Stepwise changes to a minibinder against FeaR

A phenylalanine on a strand of FeaR, a transcriptional activator from Pseudovibrio, lay beneath several side chains of the starting design, an 83-residue minibinder.

Target sequence: MSEAIQAAPIAGLPRNSFSLDSIRRKDRFAFWRESLACLCEAEIHRGEDQLDFFGEIKSVLFDSLMLSQVTAQAHIANRTNAAMARDGVDHYLLMVHDEGDAEFYAGHKSVSLNKGDCIFLDFSQEGGSFSGSYSNRSILIAREQLAPLLQGPDDSNLKTLPAAHPLNVILREHLSSISAQTSKLTMQQAQQLVPATMGLIAACLNGMPHESEAGQEGVNLALMTRARRIVEANLTNPNLSPNYLGGAINVSRSKLYELFLAFGGVSKYIRDRRMKAVLRALLDPRNAYRATYQVALDFGFLNESSFSRMFKQHFGYSPREVRTKSFEVTAAVQGDLQRGRKYEDWILNLS

Starting design: GEARARAKNRVLFADKALIYFRKNGQKTPEQRRILRELERTYDQMVEVVRTDPLDEARFDRLFARFRELIRQQVREIALWRAR

This is the structural model for those sequences.
């Protein structure tokens, strides 16, 4: 009689953390920049000493929410239309400012944060920030989960609640409470808490005045968002093409070209997204034994020499060099490289 | 102590703002005027941080002025881009 193997309920939510301390000093800022690339383009001065750049991110996957705690050295962060088209991310971010100073801006508006202030960011909109060395806590929220609860889904960017505001106090205490329980909660229990958390965030945002209404620019943004999601969902689909995409969002070829004009056209946009996906796949340990060209084939790159040339032109190093660089990393550093990629994967797949 | 460390971090913040505005905030005479004021205020902040004892009240006033200049410059850049 064989022993039955019983699966115990799994306590603890999926978590990931990485620190630049285990990365070679000269590579720290480049790694930080790449880890955040799906949210923003991090920048420091070209002549600035990048050798001691500090950064640490601790994240917990809370069902359709990603909770993060960030500590980082001073840098600039930019969110551009090109970056949005490149990464396809349109999440909302609720951020509680714990230490340091930061200025956030979008269009003609800018907001300074004090300790304890809460800010809402919309990653479907251009903007940026300047910061000293800082720490914060945040909730990254998939647009599909929060937007239906909002009266103005596109009117949430840069809204703030001062530290003393009662709703901020409630939000901070709620965030602190759920964060303290992440090692004991199951994913099923986290799922039960998500609607309450969303309701609280929506109540805060809906209580503020509306500043904008939908127009032709809003319609084009919505079409771009749908187009980006279809591209991301179909990167390995050999049928993905301008015609496929135009049919999927019900627009003419002429309109599709117009929507993607800033990126040099929809064909270039698709190719660039596929290139990024190949890079991610090459860095994924699950693909370590696959030839670089075999990985590229999954994403529709049919000519090896053309692919290698385009890849090097796009990233500055060849597909083989990506694999060689990864293997030169020490055992201690290798774990943080994987955790950086896992952080990006969680952001890209948050739903 | 902690007050000096916080002031030094605020100088780092101001340095990042200046890097951005030197690159992106020099298209009009008004943008250039505000940038010069940002530079001057930054230099004063650095002077106060290097002085012992730390004049916290003066540093706080300089930092508040620096943040106000940031708001003005962001608005000026947005006005130029709208043209």
């Amino acid at each position: 009689m064989s022993e039955a193997i019983q699966a115990a309920p799994i306590a603890g939510l999926p978590r990931n953390s990485f620190s630049l301390d285990s990365i070679r000093r000269k590579d720290r800022f480049a790694f930080w920049r790449e880890s955040l690339a799906c949210l923003c383009e991090a920048e420091i001065h070209r002549g600035e000493d990048q050798l001691d750049f500090f950064g640490e991110i601790k994240s917990v996957l809370f069902d359709s929410l990603m909770l993060s705690q960030v500590t980082a050295q001073a840098h600039i962060a930019n969110r551009t239309n090109a970056a949005m088209a490149r990464d396809g991310v349109d999440h909302y971010l609720l951020m509680v400012h714990d230490e340091g100073d930061a200025e956030f801006y979008a269009g003609h508006k800018s907001v300074s944060l004090n300790k304890g202030d809460c800010i809402f960011l919309d990653f479907s909109q251009e903007g940026g920030s300047f910061s000293g060395s800082y720490s914060n806590r945040s909730i990254l929220i998939a647009r599909e989960q929060l937007a239906p609860l909002l009266q103005g889904p596109d009117d949430s960017n840069l809204k703030t609640l001062p530290a003393a505001h009662p709703l901020n106090v409630i939000l901070r205490e709620h965030l602190s409470s759920i964060s303290a329980q992440t090692s004991k909660l199951t994913m099923q229990q986290a799922q039960q808490l998500v609607p309450a958390t969303m309701g609280l965030i929506a109540a805060c945002l809906n209580g503020m005045p509306h500043e904008s209404e939908a127009g032709q620019e809003g319609v084009n943004l919505a079409l771009m968002t749908r187009a980006r999601r279809i591209v991301e969902a179909n990167l390995t689909n050999p049928n993905l093409s301008p015609n496929y995409l135009g049919g999927a969002i019900n627009v003419s070829r002429s309109k599709l070209y117009e929507l993607f004009l800033a990126f040099g056209g929809v064909s270039k946009y698709i190719r660039d997204r596929r290139m990024k996906a190949v890079l991610r796949a090459l860095l994924d340990p699950r693909n370590a034994y696959r030839a670089t060209y075999q990985v590229a084939l999954d994403f529709g790159f049919l000519n090896e020499s053309s692919f290698s040339r385009m890849f090097k032109q796009h990233f500055g190093y060849s597909p083989r060099e990506v694999r060689t660089k990864s293997f030169e990393v020490t055992a201690a550093v290798q774990g943080d490289l994987q955790r950086g990629r896992k952080y990006e994967d969680w952001i890209l797949n948050l739903s | 102590g902690e007050a000096r460390a916080r002031a030094k971090n605020r100088v780092l913040f101001a340095d990042k703002a200046l890097i951005y505005f030197r690159k992106n905030g020099q298209k009009t005479p008004e943008q250039r005027r505000i940038l010069r004021e940002l530079e001057r205020t930054y230099d004063q902040m650095v002077e106060v941080v290097r002085t012992d004892p730390l004049d916290e009240a003066r540093f706080d006033r300089l930092f508040a002025r620096f943040r106000e200049l940031i708001r003005q410059q962001v608005r000026e850049i947005a006005l130029w881009r709208a043209r």

That target residue was F130, and the binder's first helix met it with F13, A17, Y20 and F21. The third helix ran past the target's E103, Y105, H108 and S112. All structures and binding effects described here were computed, and none was measured. Each step made one swap in the parent sequence, meaning the best design up to that point.

Step 1 tested I19Q against the starting design, and the prediction was stronger binding. In helix 1, I19 had rested against the target's H45 and I76. Glutamine kept both neighbours, reached I44, and hydrogen bonded to the backbone of I44 and H45, while the binder's D15 gained a hydrogen bond to H45. An amide can pair with exposed loop backbone as isoleucine cannot, which probably explained the gain. I19Q was carried forward.

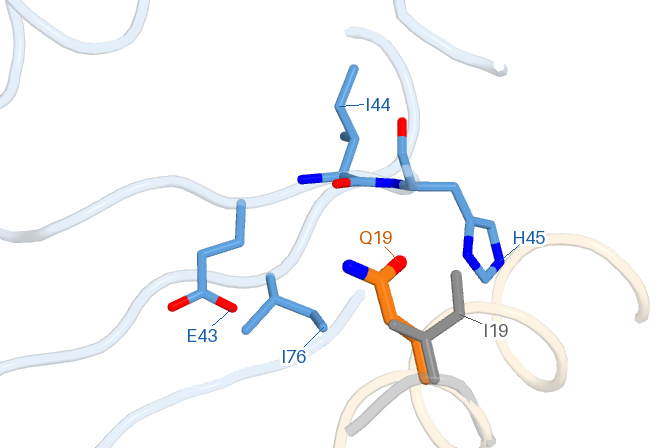
I19Q near target residues I44, H45 and I76, with the old side chain in gray, the new one in orange and the target's residues in blue. Dashes in these pictures mark polar contacts in a single prediction; only those that persist from model to model count as bonds in the text.

Given K16F in step 2, the variant was expected to fall short of the parent sequence. K16, in helix 1, had formed a salt bridge with the target's E48 and lain along A74 and H75. The ring added I44, H45 and I76 but gave up the charge pair, and the binder's Q19 lost its packing against I44. Wider nonpolar contact apparently did not repay those losses, even with a new salt bridge from the binder's R67 to E103. Lysine stayed.

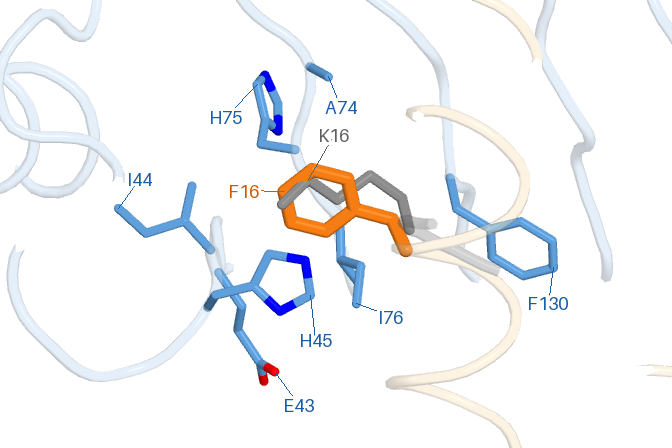
K16F among target residues I44, H45, A74, H75 and I76.

With A78L included in step 3, the binder was predicted to underperform the parent sequence by a wide margin. A78, near the end of helix 3, had touched the target's H108. Leucine reached G107 too, but the binder's V74 lost H108, and the hydrogen bonds from D15 to H45 and from Q19 to I44 disappeared. Although R67 and R71 gained hydrogen bonds, the pattern suggested that bulk against this target loop shifted the whole binder. The swap was dropped.

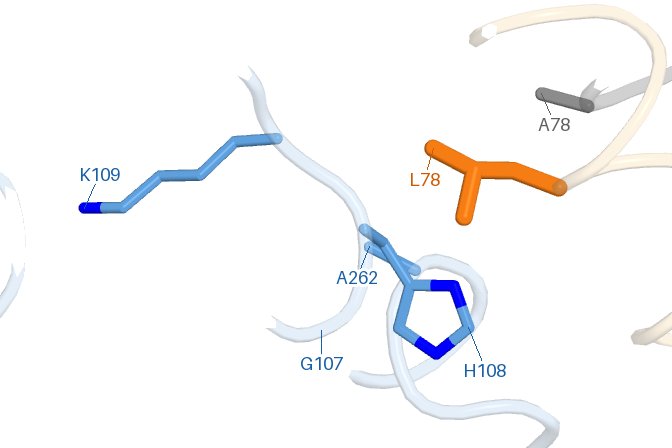
A78L beside target residues G107, H108 and K109.

Step 4 set A17L against the parent sequence, and computed binding was far weaker. The methyl group of A17 had sat directly against the target's F130, in the middle of helix 1's contact face. The leucine variant could not be placed reliably on the target, so there were no new contacts to read. Most likely the space over the ring was too shallow for a larger side chain. Alanine was retained.

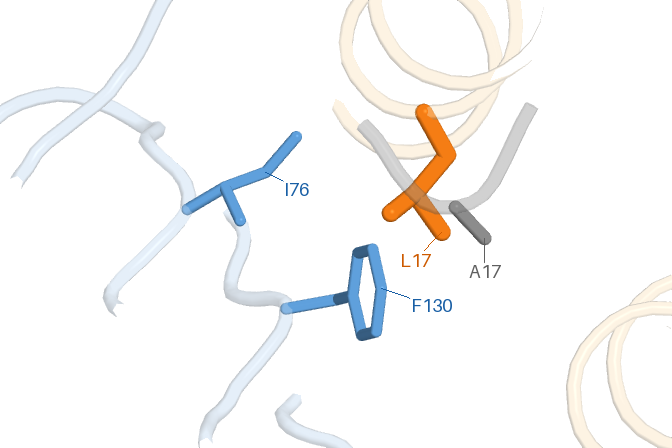
A17L with target residues I76 and F130.

Given A78G in step 5, the variant was expected to surpass the parent sequence. Where alanine had pressed on the target's H108, glycine only grazed G107 and H108. Its neighbours made up for this, as the binder's V74 reached K109 and L79 settled against H108. Taken with the leucine result, this suggested that less bulk at position 78 let helix 3 fit the loop better, enough to offset glycine's usual cost in a helix. The parent sequence became I19Q/A78G.

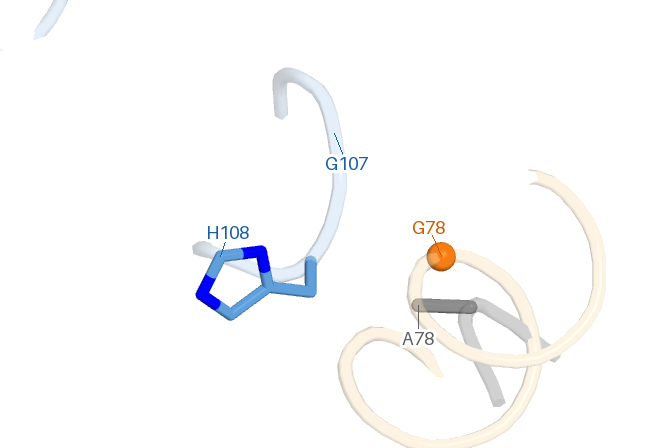
A78G beside target residues G107 and H108.

With K16F included in step 6, now on the new background, the binder was predicted to underperform the parent sequence. Phenylalanine again traded the salt bridge with the target's E48 for contact with I44 and H45. The binder's L12, D15 and Y20 gained contacts, but Q19 came away from I44, I70 left F130, and K23 lost its salt bridge to E43. The same result on two backgrounds supported the idea that this acidic edge preferred a positive charge. Lysine stayed again.

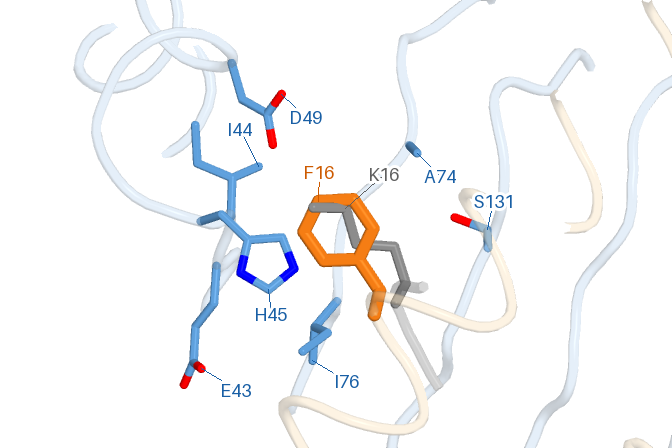
K16F among target residues E43, I44, H45, D49, A74 and I76.

Step 7 compared K23R with the parent sequence, and modelled binding was about equivalent. Arginine formed the same salt bridge with the target's E43 that lysine had, and the only other change was that the binder's D15 leaned against H45. Either long, basic side chain seemed to serve at this end of helix 1. The swap was not kept.

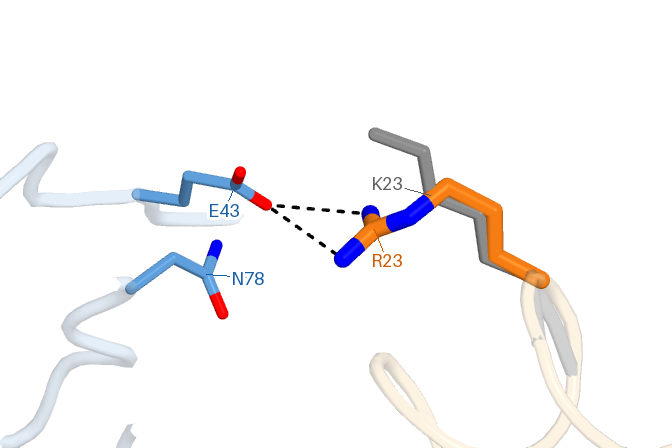
K23R near target residues E43 and N78.

Given R67K in step 8, the variant was expected to roughly equal the parent sequence. In this parent's model, R67 of helix 3 only brushed the target's S112, L113 and N114, and lysine brushed S112 alone. The swap preserved the charge and most of the length, and there was little direct contact to lose, which may be why it mattered so little. Arginine remained.

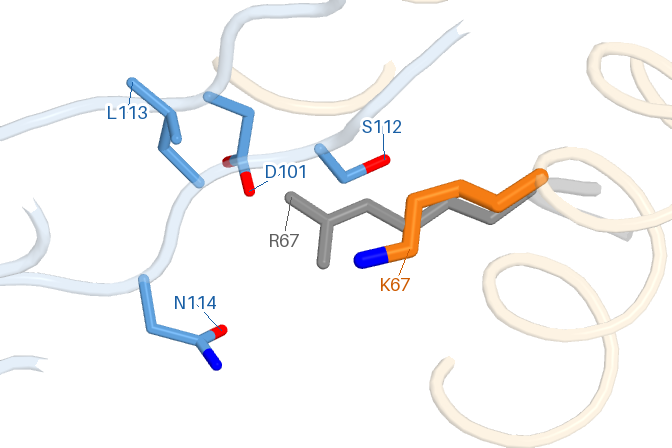
R67K near target residues D101, S112, L113 and N114.

With F13H included in step 9, the binder was predicted to track the parent sequence closely. F13, in helix 1, had covered the target's D101, A102, E103, F130 and S131. Histidine lost F130 but kept the rest, and hydrogen bonded to E103 and the backbone of D101. Elsewhere, the binder's Y20 and R67 gained hydrogen bonds, while D15 lost one and R10 stopped packing against D101. The gains and losses appeared to cancel, and the swap was set aside.

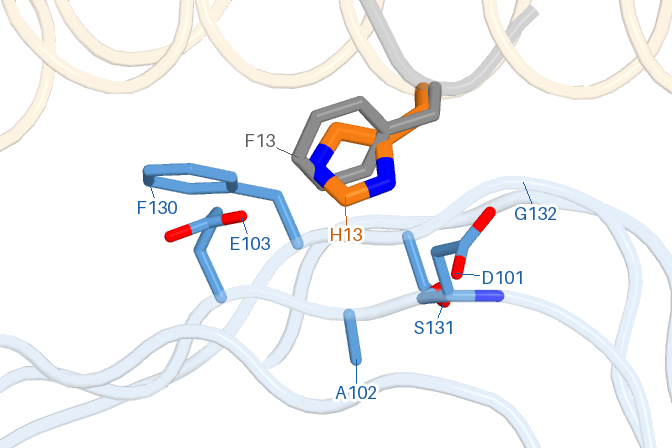
F13H over target residues D101, A102, E103, F130 and S131.

Step 10 tested F13L against the parent sequence, and the prediction was stronger binding. Leucine also let go of the target's F130 while still covering D101, A102, E103 and S131. The binder's L12 now reached A74 and Y20 hydrogen bonded to Y105. K16 moved its salt bridge from E48 to D49 and left I76, and F63 left D101. A more compact nonpolar side chain may have let helix 1 seat better, although the contacts did not single out a cause. The parent sequence became F13L/I19Q/A78G.

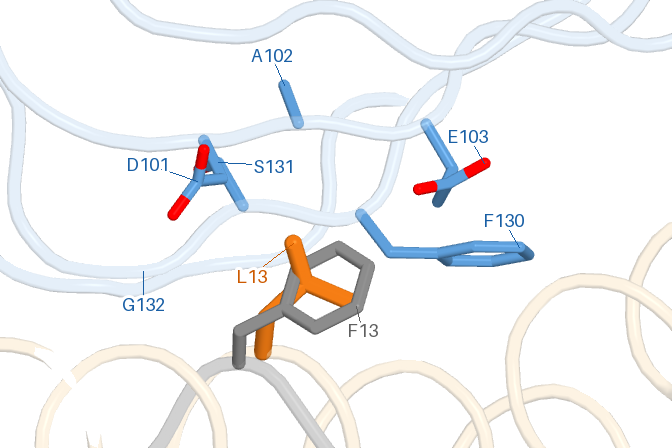
F13L over target residues D101, A102, E103, F130 and S131.

Given F21R in step 11, the variant was expected to fall far short of the parent sequence. The binder's F21 had lain against the target's F130, one aromatic side chain on another. With arginine, the prediction gave no dependable arrangement of the complex. A flexible, charged group was presumably a poor cover for that nonpolar surface, particularly with L13 no longer touching it. Phenylalanine was kept.

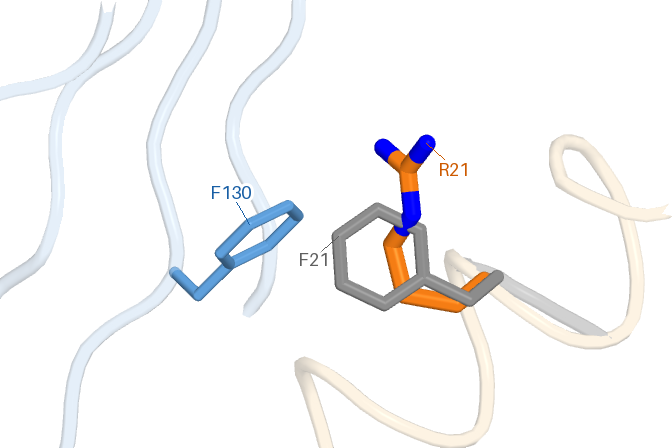
F21R, laid onto the parent's pose, beside target residue F130.

With R67N included in step 12, the binder was predicted to underperform the parent sequence severely. In this parent, R67 was well engaged: it lay along the target's E103 and S112, formed a salt bridge with E103, and hydrogen bonded to N114 and the backbone of L113. The asparagine variant had no trustworthy docked position. Since lysine had been tolerated, albeit on an earlier parent, the likely requirement was reach and positive charge, both of which asparagine lacks. The swap was discarded.

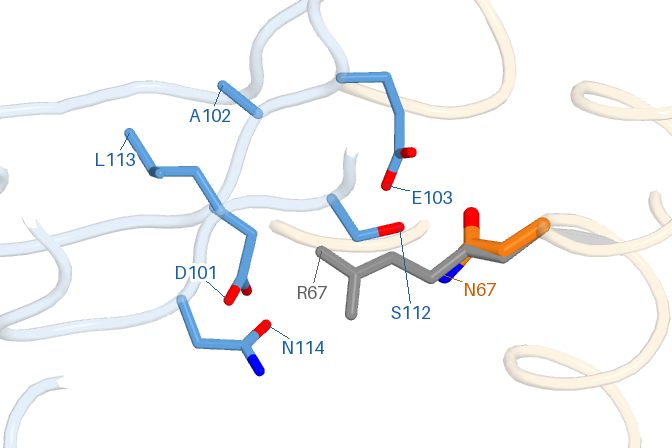
R67N, laid onto the parent's pose, near target residues E103, S112, L113 and N114.

Step 13 set L13Q against the parent sequence, and computed binding was far weaker. L13 had covered the target's D101, A102, E103 and S131, whereas with glutamine the binding geometry became too uncertain to interpret. Polarity alone could not account for this, because histidine had matched phenylalanine. The position may have needed the shaped packing surface of a ring or a branched hydrocarbon, which a flexible amide would not supply. Leucine stayed.

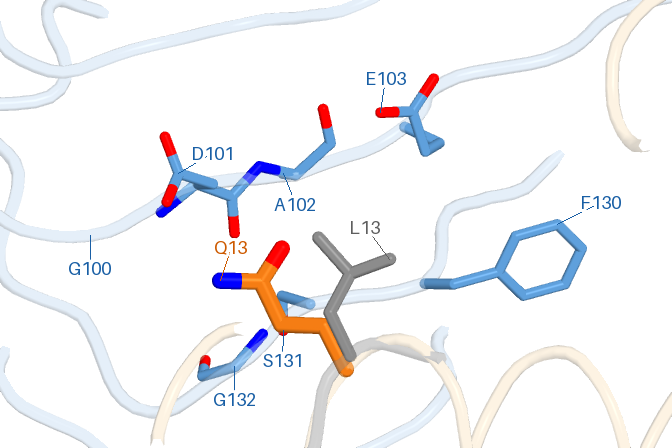
L13Q, laid onto the parent's pose, over target residues D101, A102, E103 and S131.

Given L79M in step 14, the variant was expected to bind about as well as the parent sequence. L79, near the end of helix 3, had rested on the target's H108, and methionine made only glancing contact there. That loosening cost little, which suggested a peripheral contact with some tolerance among nonpolar side chains. The swap was not adopted.

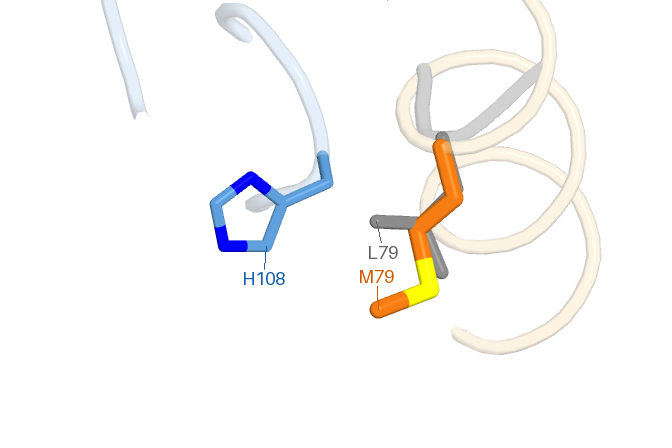
L79M beside target residue H108.

With V74L included in step 15, the binder was predicted to stay level with the parent sequence. V74, in helix 3, had touched the target's Y105, H108, K109 and S110. Leucine kept Y105 and S110 and exchanged H108 and K109 for F130. The extra carbon seemed to move the packing around without improving it, and valine remained.

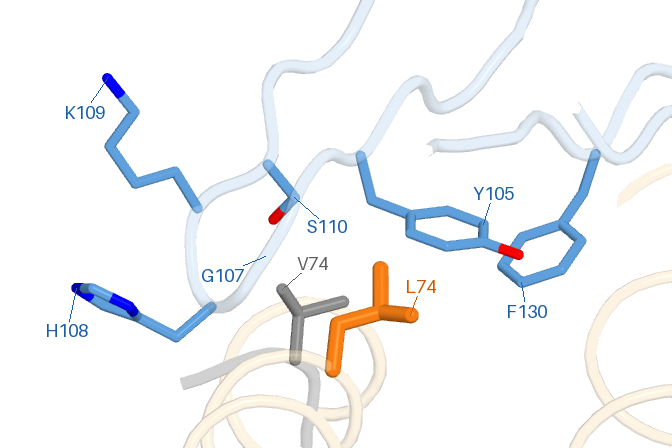
V74L among target residues Y105, H108, K109, S110 and F130.

The best design overall was F13L/I19Q/A78G. It was predicted to bind far more strongly than the starting design, and its interface was modelled with confidence.

Final design: GEARARAKNRVLLADKALQYFRKNGQKTPEQRRILRELERTYDQMVEVVRTDPLDEARFDRLFARFRELIRQQVREIGLWRAR

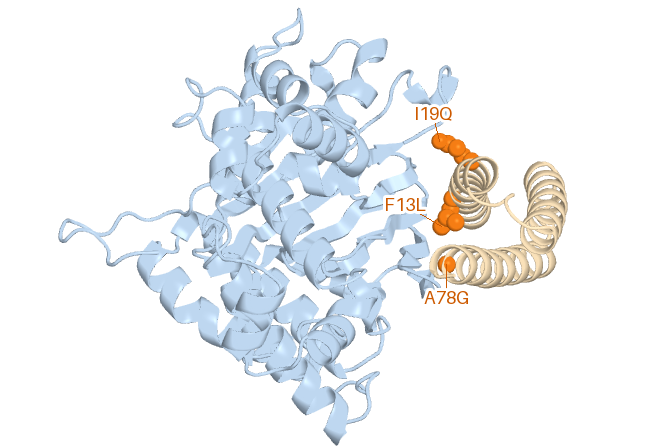
The whole final complex, with the target in pale blue, the binder in pale orange and the side chains that differ from the start as orange spheres.

For this target, the predictions favored a close nonpolar fit around F130, with a small alanine at binder position 17 and an aromatic ring at 21. Beside them, Y20 touched F130 and hydrogen bonded to Y105, though it was never varied. Over the target's D101 to E103, position 13 did best with leucine, with phenylalanine and histidine as lesser options. At the target's G107 and H108 loop, the predictions favored glycine at 78, leaving room for nonpolar neighbours: valine or leucine at 74, and leucine or methionine at 79.

Around that centre, they favored polar partners: glutamine at binder position 19 for the target's H45 loop, lysine at 16 for E48 or D49, and a long basic side chain at 67 near E103 and S112 to N114. Position 23 accepted lysine or arginine, and its bridge to E43 was absent from the final model. The changes to avoid, by these predictions, were added bulk at 17 or 78, arginine at 21, glutamine at 13, a short neutral side chain at 67, and an aromatic ring in place of the charge at 16.